# Substitutions in a helical minibinder against a GyrI-like protein

The starting design was an 80-residue, four-helix minibinder set against a GyrI-like domain-containing protein from Hyphomicrobiales.

Target: MIEIVTLPEMVAIGIDIKARWEELHEAVPAAWARLHAAGTGAQSFLEASLGHHDGIHHELVGYLAAGKSETPDGMVRIVIAEQRYLKLRHEGPLKTIPQSYRRLYDHGERMGLRLTDFMLDFGYRAGLPEGPHELYVALAAEPLQLGG

Starting binder: MTIFEVLKEIAKANGIDLSDEENLKILKKMSDKNKAAFKKLEEEVKGLSEIDKFIKSKPFQNIGIYNYNFVKAVKKSKKQ

Backbone model:
Amino acid sequence: MIEIVTLPEMVAIGIDIKARWEELHEAVPAAWARLHAAGTGAQSFLEASLGHHDGIHHELVGYLAAGKSETPDGMVRIVIAEQRYLKLRHEGPLKTIPQSYRRLYDHGERMGLRLTDFMLDFGYRAGLPEGPHELYVALAAEPLQLGG
Amino acid sequence: MTIFEVLKEIAKANGIDLSDEENLKILKKMSDKNKAAFKKLEEEVKGLSEIDKFIKSKPFQNIGIYNYNFVKAVKKSKKQ
């Protein structure tokens, strides 16, 4: 079931990646390996896709900070603004996550909602095969008036 | 870092001994299979938007899939 939700401002700590899409299939799992090896103490993790510019995608793999948490050496801290998302709980095999993202974007188009390239993927756990994921695609902050 | 190197880190995290030739063969086979599958994806996504290309690459980005498949393959090779 696809829902519109508002998430509050969050702070994420993790490893950021700036890479072309064809590099992500190696850069992202490499970042996960580094994150898990660091022994952060976090129990659940996310991937944040912060957008792309000129073919360079900005990804963060990490965990949500408890307010005053320190940022470990070699990691970054980002603020994720309060904003609205389409949300979908992905309960199928992990290999079908692209189909769930397709459903989110298709739903947005069908409902006349303007979606962005800002995406959140919750459900990662260190050292485990994954449970269900919660997928979020951010809605644009303002309506499109002239096609962009 | 390549998928080969990612699989080496997964081996380390799971106590999989890569001096064992069977384990190393499994790692190499998974790495080669991943490279071939990604090359096929590159052809399939020609002309798609950056968002669509990113979305279709998500299964290749999921370290949990690599961890699960590698550990399973090693366990299967050591049935006894």
């Amino acid at each position: 079931m696809i829902e519109i939700v508002t998430l509050p401002e969050m702070v994420a700590i993790g490893i950021d990646i700036k890479a072309r899409w064809e590099e992500l299939h190696e850069a992202v799992p490499a970042a996960w390996a580094r994150l898990h090896a660091a022994g952060t103490g976090a129990q659940s993790f996310l991937e944040a896709s912060l957008g792309h510019h000129d073919g360079i995608h900005h990804e963060l793999v990490g965990y949500l900070a408890a307010g005053k948490s320190e940022t470990p050496d070699g990691m970054v801290r980002i603020v994720i603004a309060e904003q609205r998302y389409l949300k979908l709980r992905h309960e199928g095999p992990l290999k079908t996550i692209p189909q769930s993202y397709r459903r989110l974007y298709d739903h947005g188009e069908r409902m006349g909602l303007r979606l962005t390239d800002f995406m959140l993927d919750f459900g990662y756990r260190a050292g485990l095969p994954e449970g269900p994921h919660e997928l979020y695609v951010a809605l644009a902050a303002e309506p499109l008036q002239l096609g962009g | 870092m390549t998928i080969f190197e990612v699989l080496k880190e997964i081996a380390k995290a799971n106590g999989i001994d890569l001096s064992d030739e069977e384990n190393l063969k499994i790692l190499k086979k998974m790495s080669d299979k991943n490279k071939a599958a990604f090359k096929k994806l590159e052809e399939e996504v020609k002309g798609l938007s950056e968002i669509d290309k990113f979305i279709k690459s998500k299964p290749f980005q999921n370290i949990g899939i690599y961890n699960y498949n590698f550990v399973k393959a090693v366990k299967k090779s050591k049935k006894q």

The binder's helix 3 lay across the target's strands, reaching Glu47, His57 and Met119. Helix 2 covered target Trp21, while helices 1 and 4 met the helix bearing target Pro29.

Every structure and effect on binding here was computed from a model of the interface, not measured. Each candidate was made from the best design so far and compared with it. Substituted residues are the binder's, and their contact partners are the target's.

## G64H and Y66L

In helix 4, Gly64 had no consistent contact and Tyr66 touched target Pro29. Predicted affinity rose, and both substitutions were carried forward. Leu66 kept that contact, while His64 reached Tyr124 and Pro129 and hydrogen-bonded to the Arg125 backbone. Filling an empty spot plausibly helped, though neither change was tried alone.

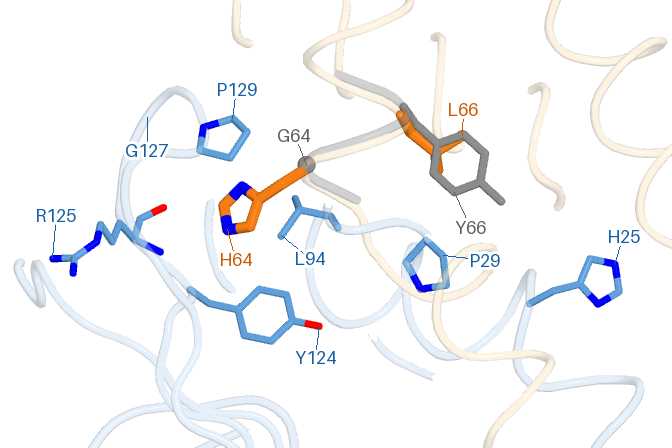
G64H and Y66L near target Pro29, Tyr124 and Arg125, with old side chains gray, new ones orange and target residues blue. These views use one predicted model apiece and draw its polar contacts as dashes; a bond that most other predictions lack is treated as absent in the text.

## V6A, F38L, K58E and I63N

Val6, Phe38 and Ile63 covered target residues including Pro29, Trp21 and Trp32, respectively, and Lys58 formed a salt bridge with Glu47. The candidate was strongly disfavored by the calculation and could not be placed reliably on the target. Charge repulsion from Glu47 and the loss of hydrophobic surface are both possible causes.

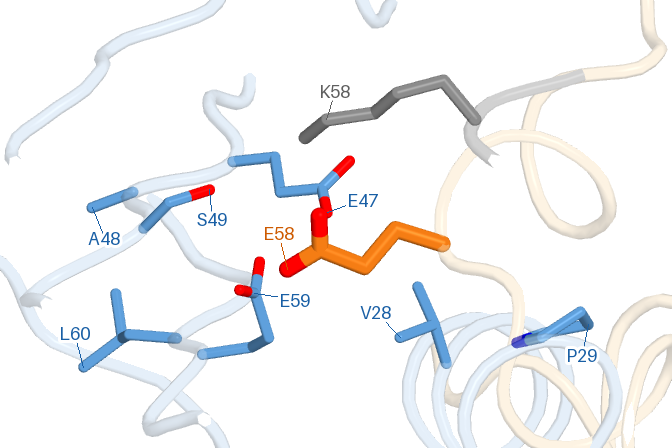
K58E, laid onto the earlier pose, near target Glu47, Ser49 and Glu59.

## N67R

Asn67 only grazed target Leu128 and Pro129. Computed binding held level, and the change was not kept. The arginine merely brushed Pro129, finding no partner for its charge.

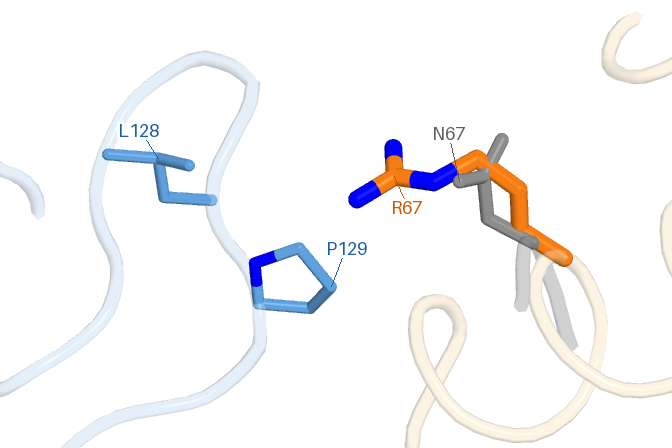
N67R beside target Leu128 and Pro129.

## M1Q and N34R

Met1 rested on target Ala30, and Asn34 skimmed His25. Predicted affinity stayed about the same, so neither was adopted. Both new residues made similarly peripheral contacts, while binder Asp52 lost a salt bridge to target Arg102.

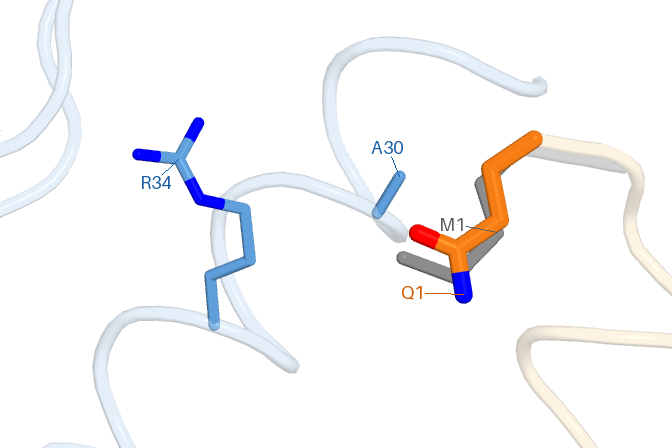
M1Q near target Ala30 and Arg34.

## I55V and H64F

Ile55 sat against target Pro98, Tyr101, Tyr105 and Met119, and His64 bonded to the Arg125 backbone. This candidate was a poorer predicted binder. The shorter valine lost Tyr105 and Met119, and phenylalanine, unable to make the hydrogen bond, moved toward Leu94 and Glu130. Either loss could be responsible.

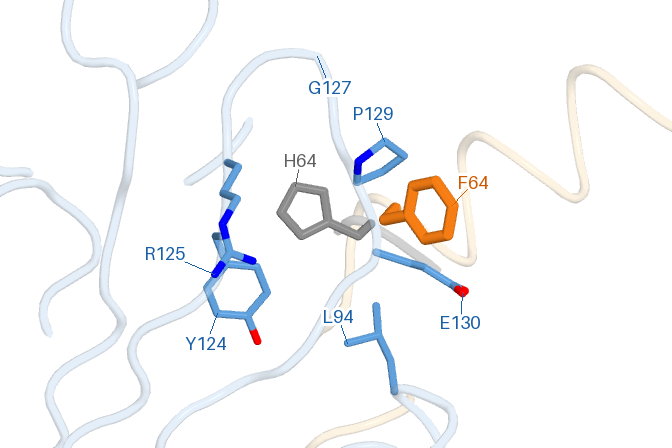
H64F near target Leu94, Tyr124, Arg125 and Pro129.

## F60L and Q61H

In helix 3, Phe60 touched target His25, and Gln61 touched Leu24 and Val28. The calculation showed no real preference, and the pair was set aside. Both replacements kept the same partners, suggesting some latitude here.

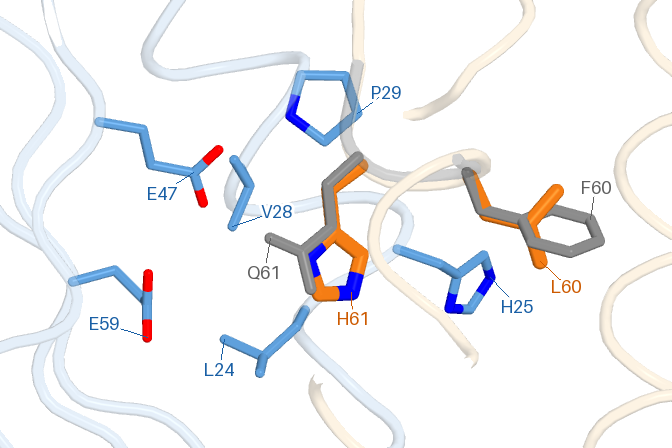
F60L and Q61H by target Leu24, His25 and Val28.

## V6T, F38N, Q61K and N67L

Val6 lay on target Pro29 and Ala30, Phe38 on Trp21, Glu22 and His25, and Gln61 on Leu24 and Val28, while Asn67 was marginal. Computed binding went down. Lys61 gained salt bridges to Glu47 and Glu59, but Thr6 lost Ala30, Asn38 retained only His25, and Leu67 had no lasting partner. The lost nonpolar contact may have outweighed the new charge pairs.

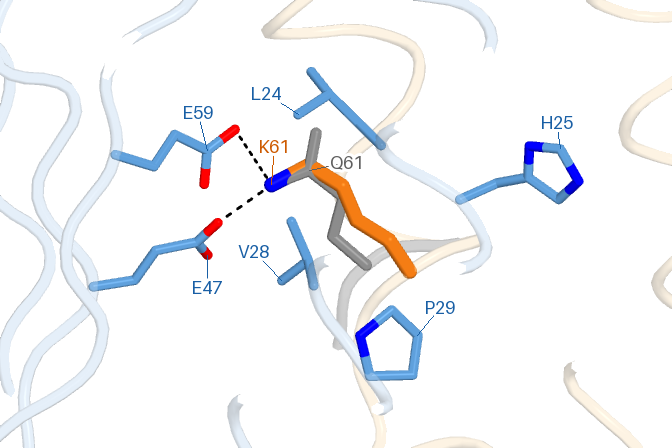
Q61K near target Leu24, Val28, Glu47 and Glu59.

## E42I and V45L

Glu42 and Val45, in helix 2, both leaned on target Trp21. Predicted affinity was essentially unchanged, and neither was retained. The new side chains stayed on the ring, and Ile42 added Glu22, so extra hydrophobic bulk seemed to offer little here.

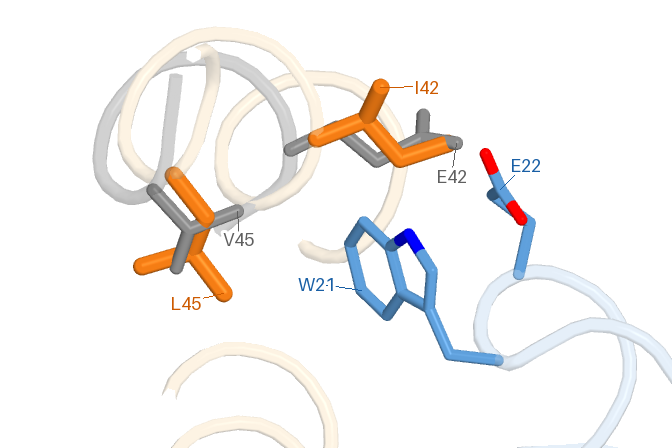
E42I and V45L against target Trp21 and Glu22.

## F54L

Phe54, in helix 3, spanned target Leu24, Ser49, His57, Glu59 and Met119. The substitution was favored by the calculation and joined the best design so far. Leucine touched only His57 and Met119, but binder Lys53 and Ser57 gained hydrogen bonds to target Trp21. The helix may have settled differently, although those bonds also appeared with F60L and Q61H, without benefit.

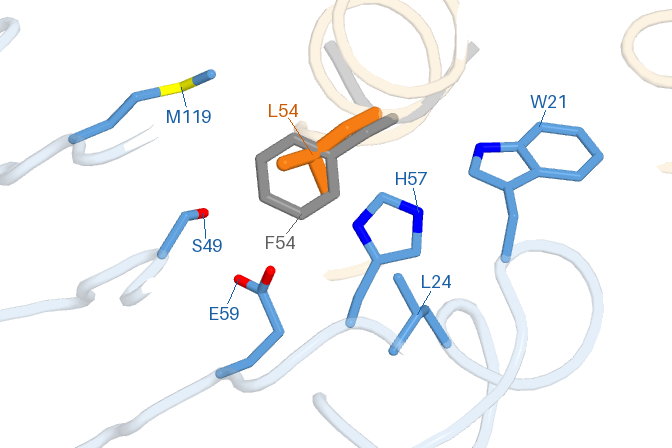
F54L among target Trp21, His57, Glu59 and Met119.

## I51R, Q61M, I63Y and N67R

Ile51 touched target Tyr105 and Asp117, Gln61 touched Leu24 and Val28, Ile63 touched Trp32 and Ala33, and Asn67 now touched Leu128. Computed binding went up, and all four were carried forward.

Arg51 kept its neighbors and formed a salt bridge with Asp117, as suits a long side chain with a charged tip. Met61 added His25, and the broader Tyr63 added Pro29 and His36. Arg67 paired with Glu130 and hydrogen-bonded to the loop backbone from Arg125 to Gly127. N67R alone had been neutral earlier, so its reach apparently depended on its surroundings. No single substitution can be credited.

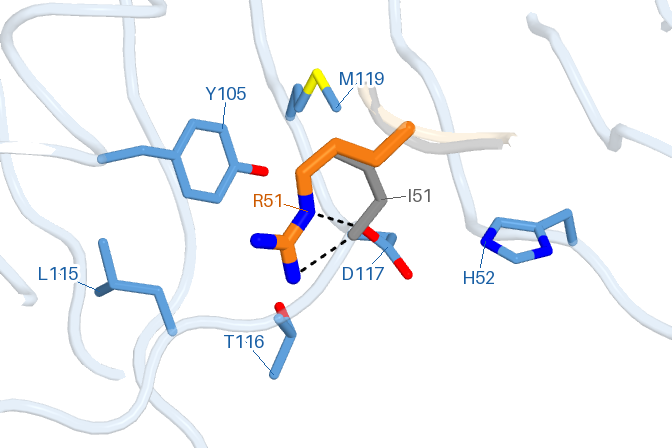
I51R beside target Tyr105 and Asp117.

## S57T

Binder Ser57 lay against target Trp21 and hydrogen-bonded to it. Predicted affinity hardly moved, so serine stayed. Threonine also has a hydroxyl and preserved both interactions.

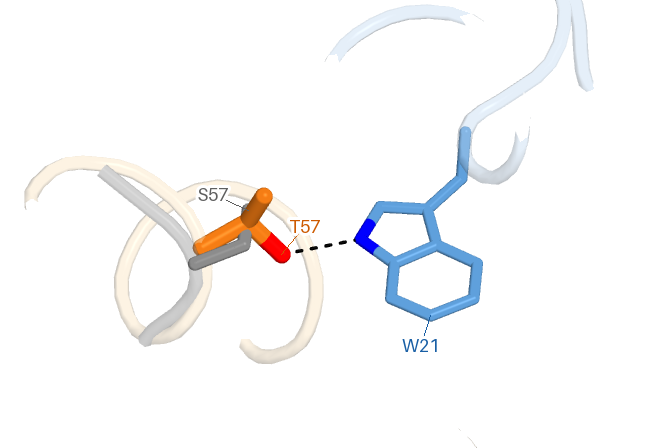
S57T next to target Trp21.

## N62S and Y68H

Asn62, in the loop before helix 4, hydrogen-bonded to target Tyr124, and Tyr68 rested on Leu128. The candidate was a comparable predicted binder and was not pursued. Ser62 lost the bond and His68 only grazed Leu128, suggesting that neither contact was essential.

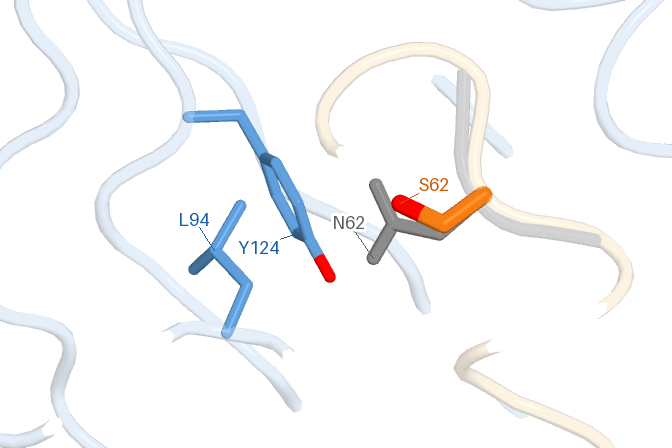
N62S near target Leu94 and Tyr124.

## L54M and Y63P

Leu54 now touched just target His57, while Tyr63 covered Pro29, Trp32, Ala33 and His36. Predicted affinity fell. Met54 added Glu59 and Met119, but Pro63 kept only Trp32, and the binder's N-terminal region lost contacts. Losing the broad ring is a likely cause, though it was not isolated.

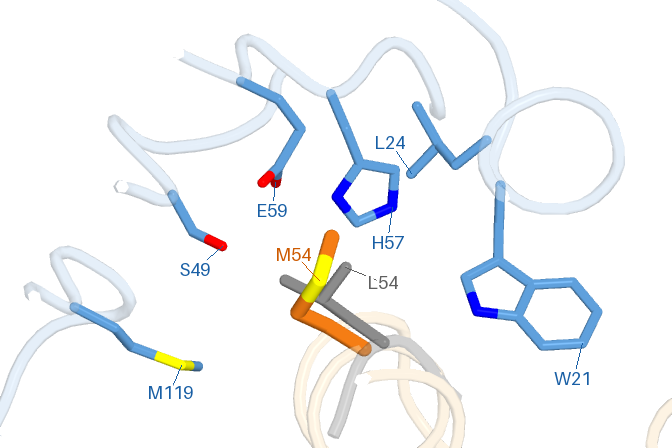
L54M near target His57, Glu59 and Met119.

## F38S and I65F

Phe38 covered target Trp21 and His25, and Ile65 lay against Leu94 and Lys95. The pair was disfavored by the calculation. Ser38 hydrogen-bonded to His25 but left Trp21, while Phe65 gave up its predecessor's partners and just skimmed Pro129. A polar bond probably could not replace that packing.

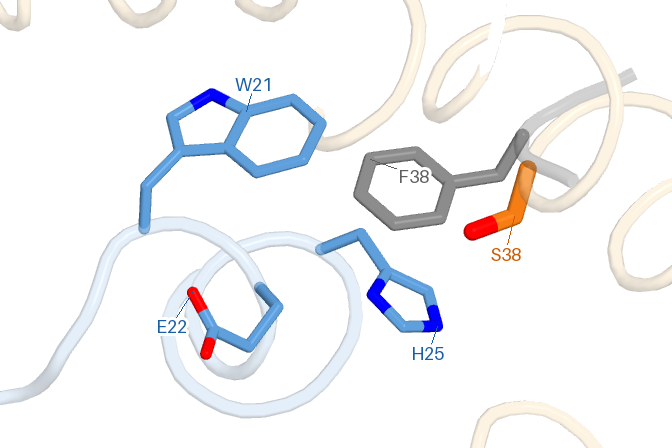
F38S near target Trp21, Glu22 and His25.

## V6M, N34D, E50Q and N62H

Val6 touched target Pro29 and Ala30, while Asn34, Glu50 and Asn62 hydrogen-bonded to His25, His57 and Tyr124, respectively. Computed binding went down sharply. Met6 and Gln50 kept their contacts, but Asp34 and His62 lost the hydrogen bonds, as did the backbone of binder Ile3 with target Glu26. These changes do not readily explain so large a drop.

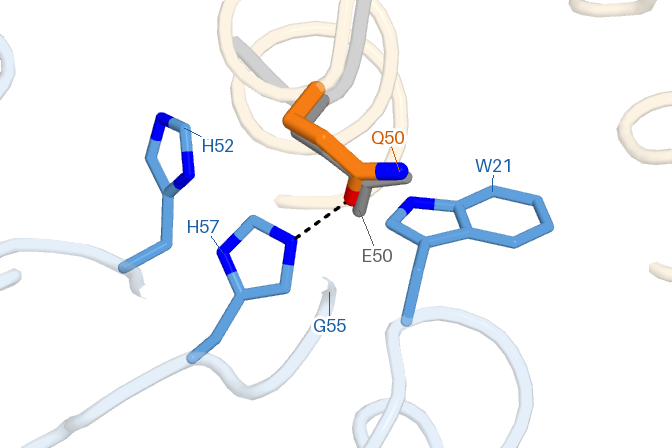
E50Q beside target His52 and His57.

## M1I and E50K

Met1 touched target Ala30, and Glu50 lay against His52 while bonding to His57. The calculation was indifferent, and neither was kept. Ile1 stayed on Ala30, and Lys50 stayed on His52 without the hydrogen bond, so an acid seemed unnecessary there.

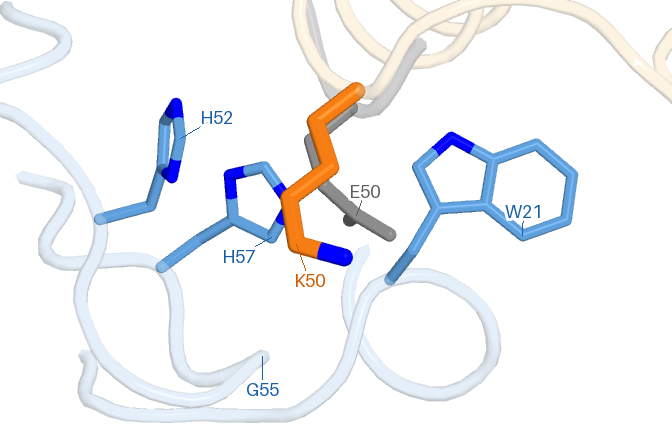
E50K near target His52 and His57.

## L54Y

Leu54 rested against target His57. Predicted affinity was about level, and leucine remained. Tyrosine regained the original phenylalanine's partners and hydrogen-bonded to Glu59. That bond may offset some cost of the ring, but size alone cannot explain the preferences here.

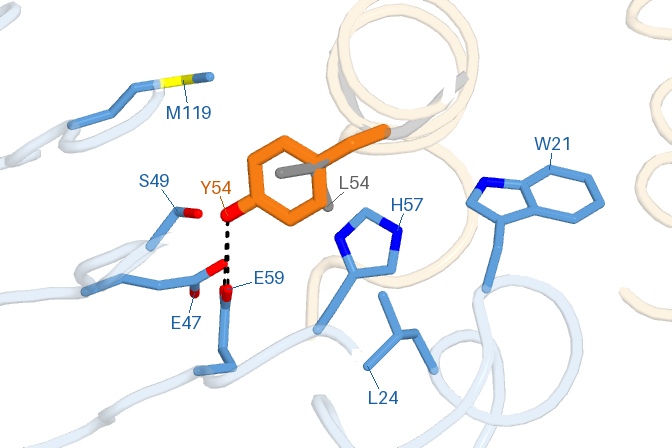
L54Y among target Leu24, Ser49, His57 and Glu59.

## V45E, L54V, P59M and Y68I

Val45 touched target Trp21, Leu54 touched His57, Pro59 touched Lys95 and Pro98, and Tyr68 touched Leu128. The result was a poorer predicted binder. Glu45 and Val54 kept their partners, Met59 lost Pro98, and Ile68 shifted to Glu130. Binder Lys58 also lost its salt bridge, though that had happened with S57T at no apparent cost. The cause remained unclear.

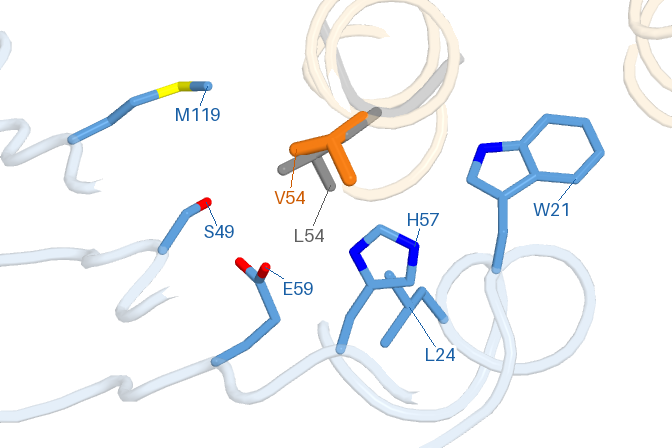
L54V near target His57 and Met119.

## M61S

Met61 lay across target Leu24, His25 and Val28. Computed binding scarcely changed, and methionine was retained. Serine reached only His25, implying that the longer side chain contributed little.

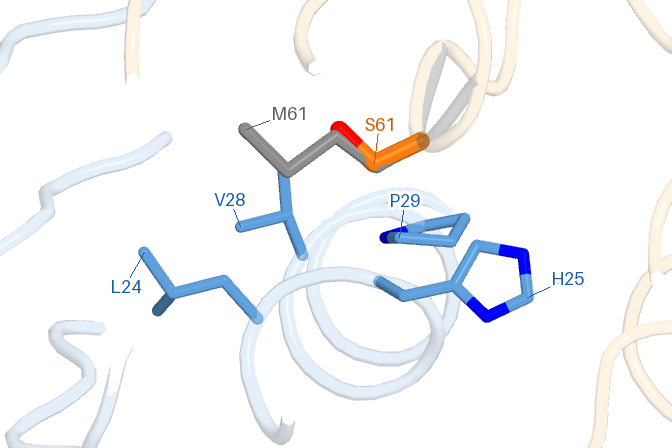
M61S by target Leu24, His25 and Val28.

## The final design

The best design overall carried I51R, F54L, Q61M, I63Y, G64H, Y66L and N67R. It was a far better predicted binder than the start, with a confidently modelled interface.

Final binder: MTIFEVLKEIAKANGIDLSDEENLKILKKMSDKNKAAFKKLEEEVKGLSERDKLIKSKPFMNYHILRYNFVKAVKKSKKQ

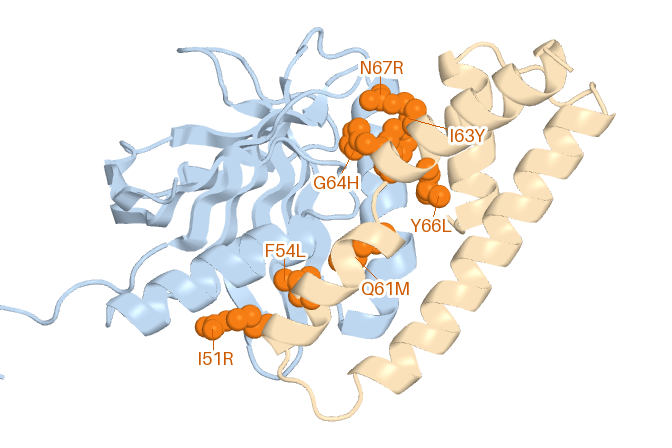
The final complex, with the target pale blue, the binder pale orange and substituted side chains as orange spheres.

## What the predictions favor against this target

The predictions favor hydrophobic cover of the target's helices: binder Phe38 over Trp21 and His25, Ile55 against Tyr101 and Tyr105, a broad ring at 63 by Trp32, and Ile65 against Leu94. At 54, leucine was preferred to phenylalanine, and tyrosine later matched leucine.

Around these contacts, they favor basic side chains facing the target's acids: Arg51 at Asp117, Lys58 at Glu47 and Arg67 at Glu130. Histidine at 64 supplied both a ring and a hydrogen bond, to target His36 in the final model. Binder positions 1, 42, 57, 60 and 61 tolerated change.

The changes to avoid are smaller side chains at 6, 38, 55 and 63, an acid at 58, and phenylalanine at 64 or 65. Each appeared only alongside other substitutions, so these warnings are inferences from disfavored combinations.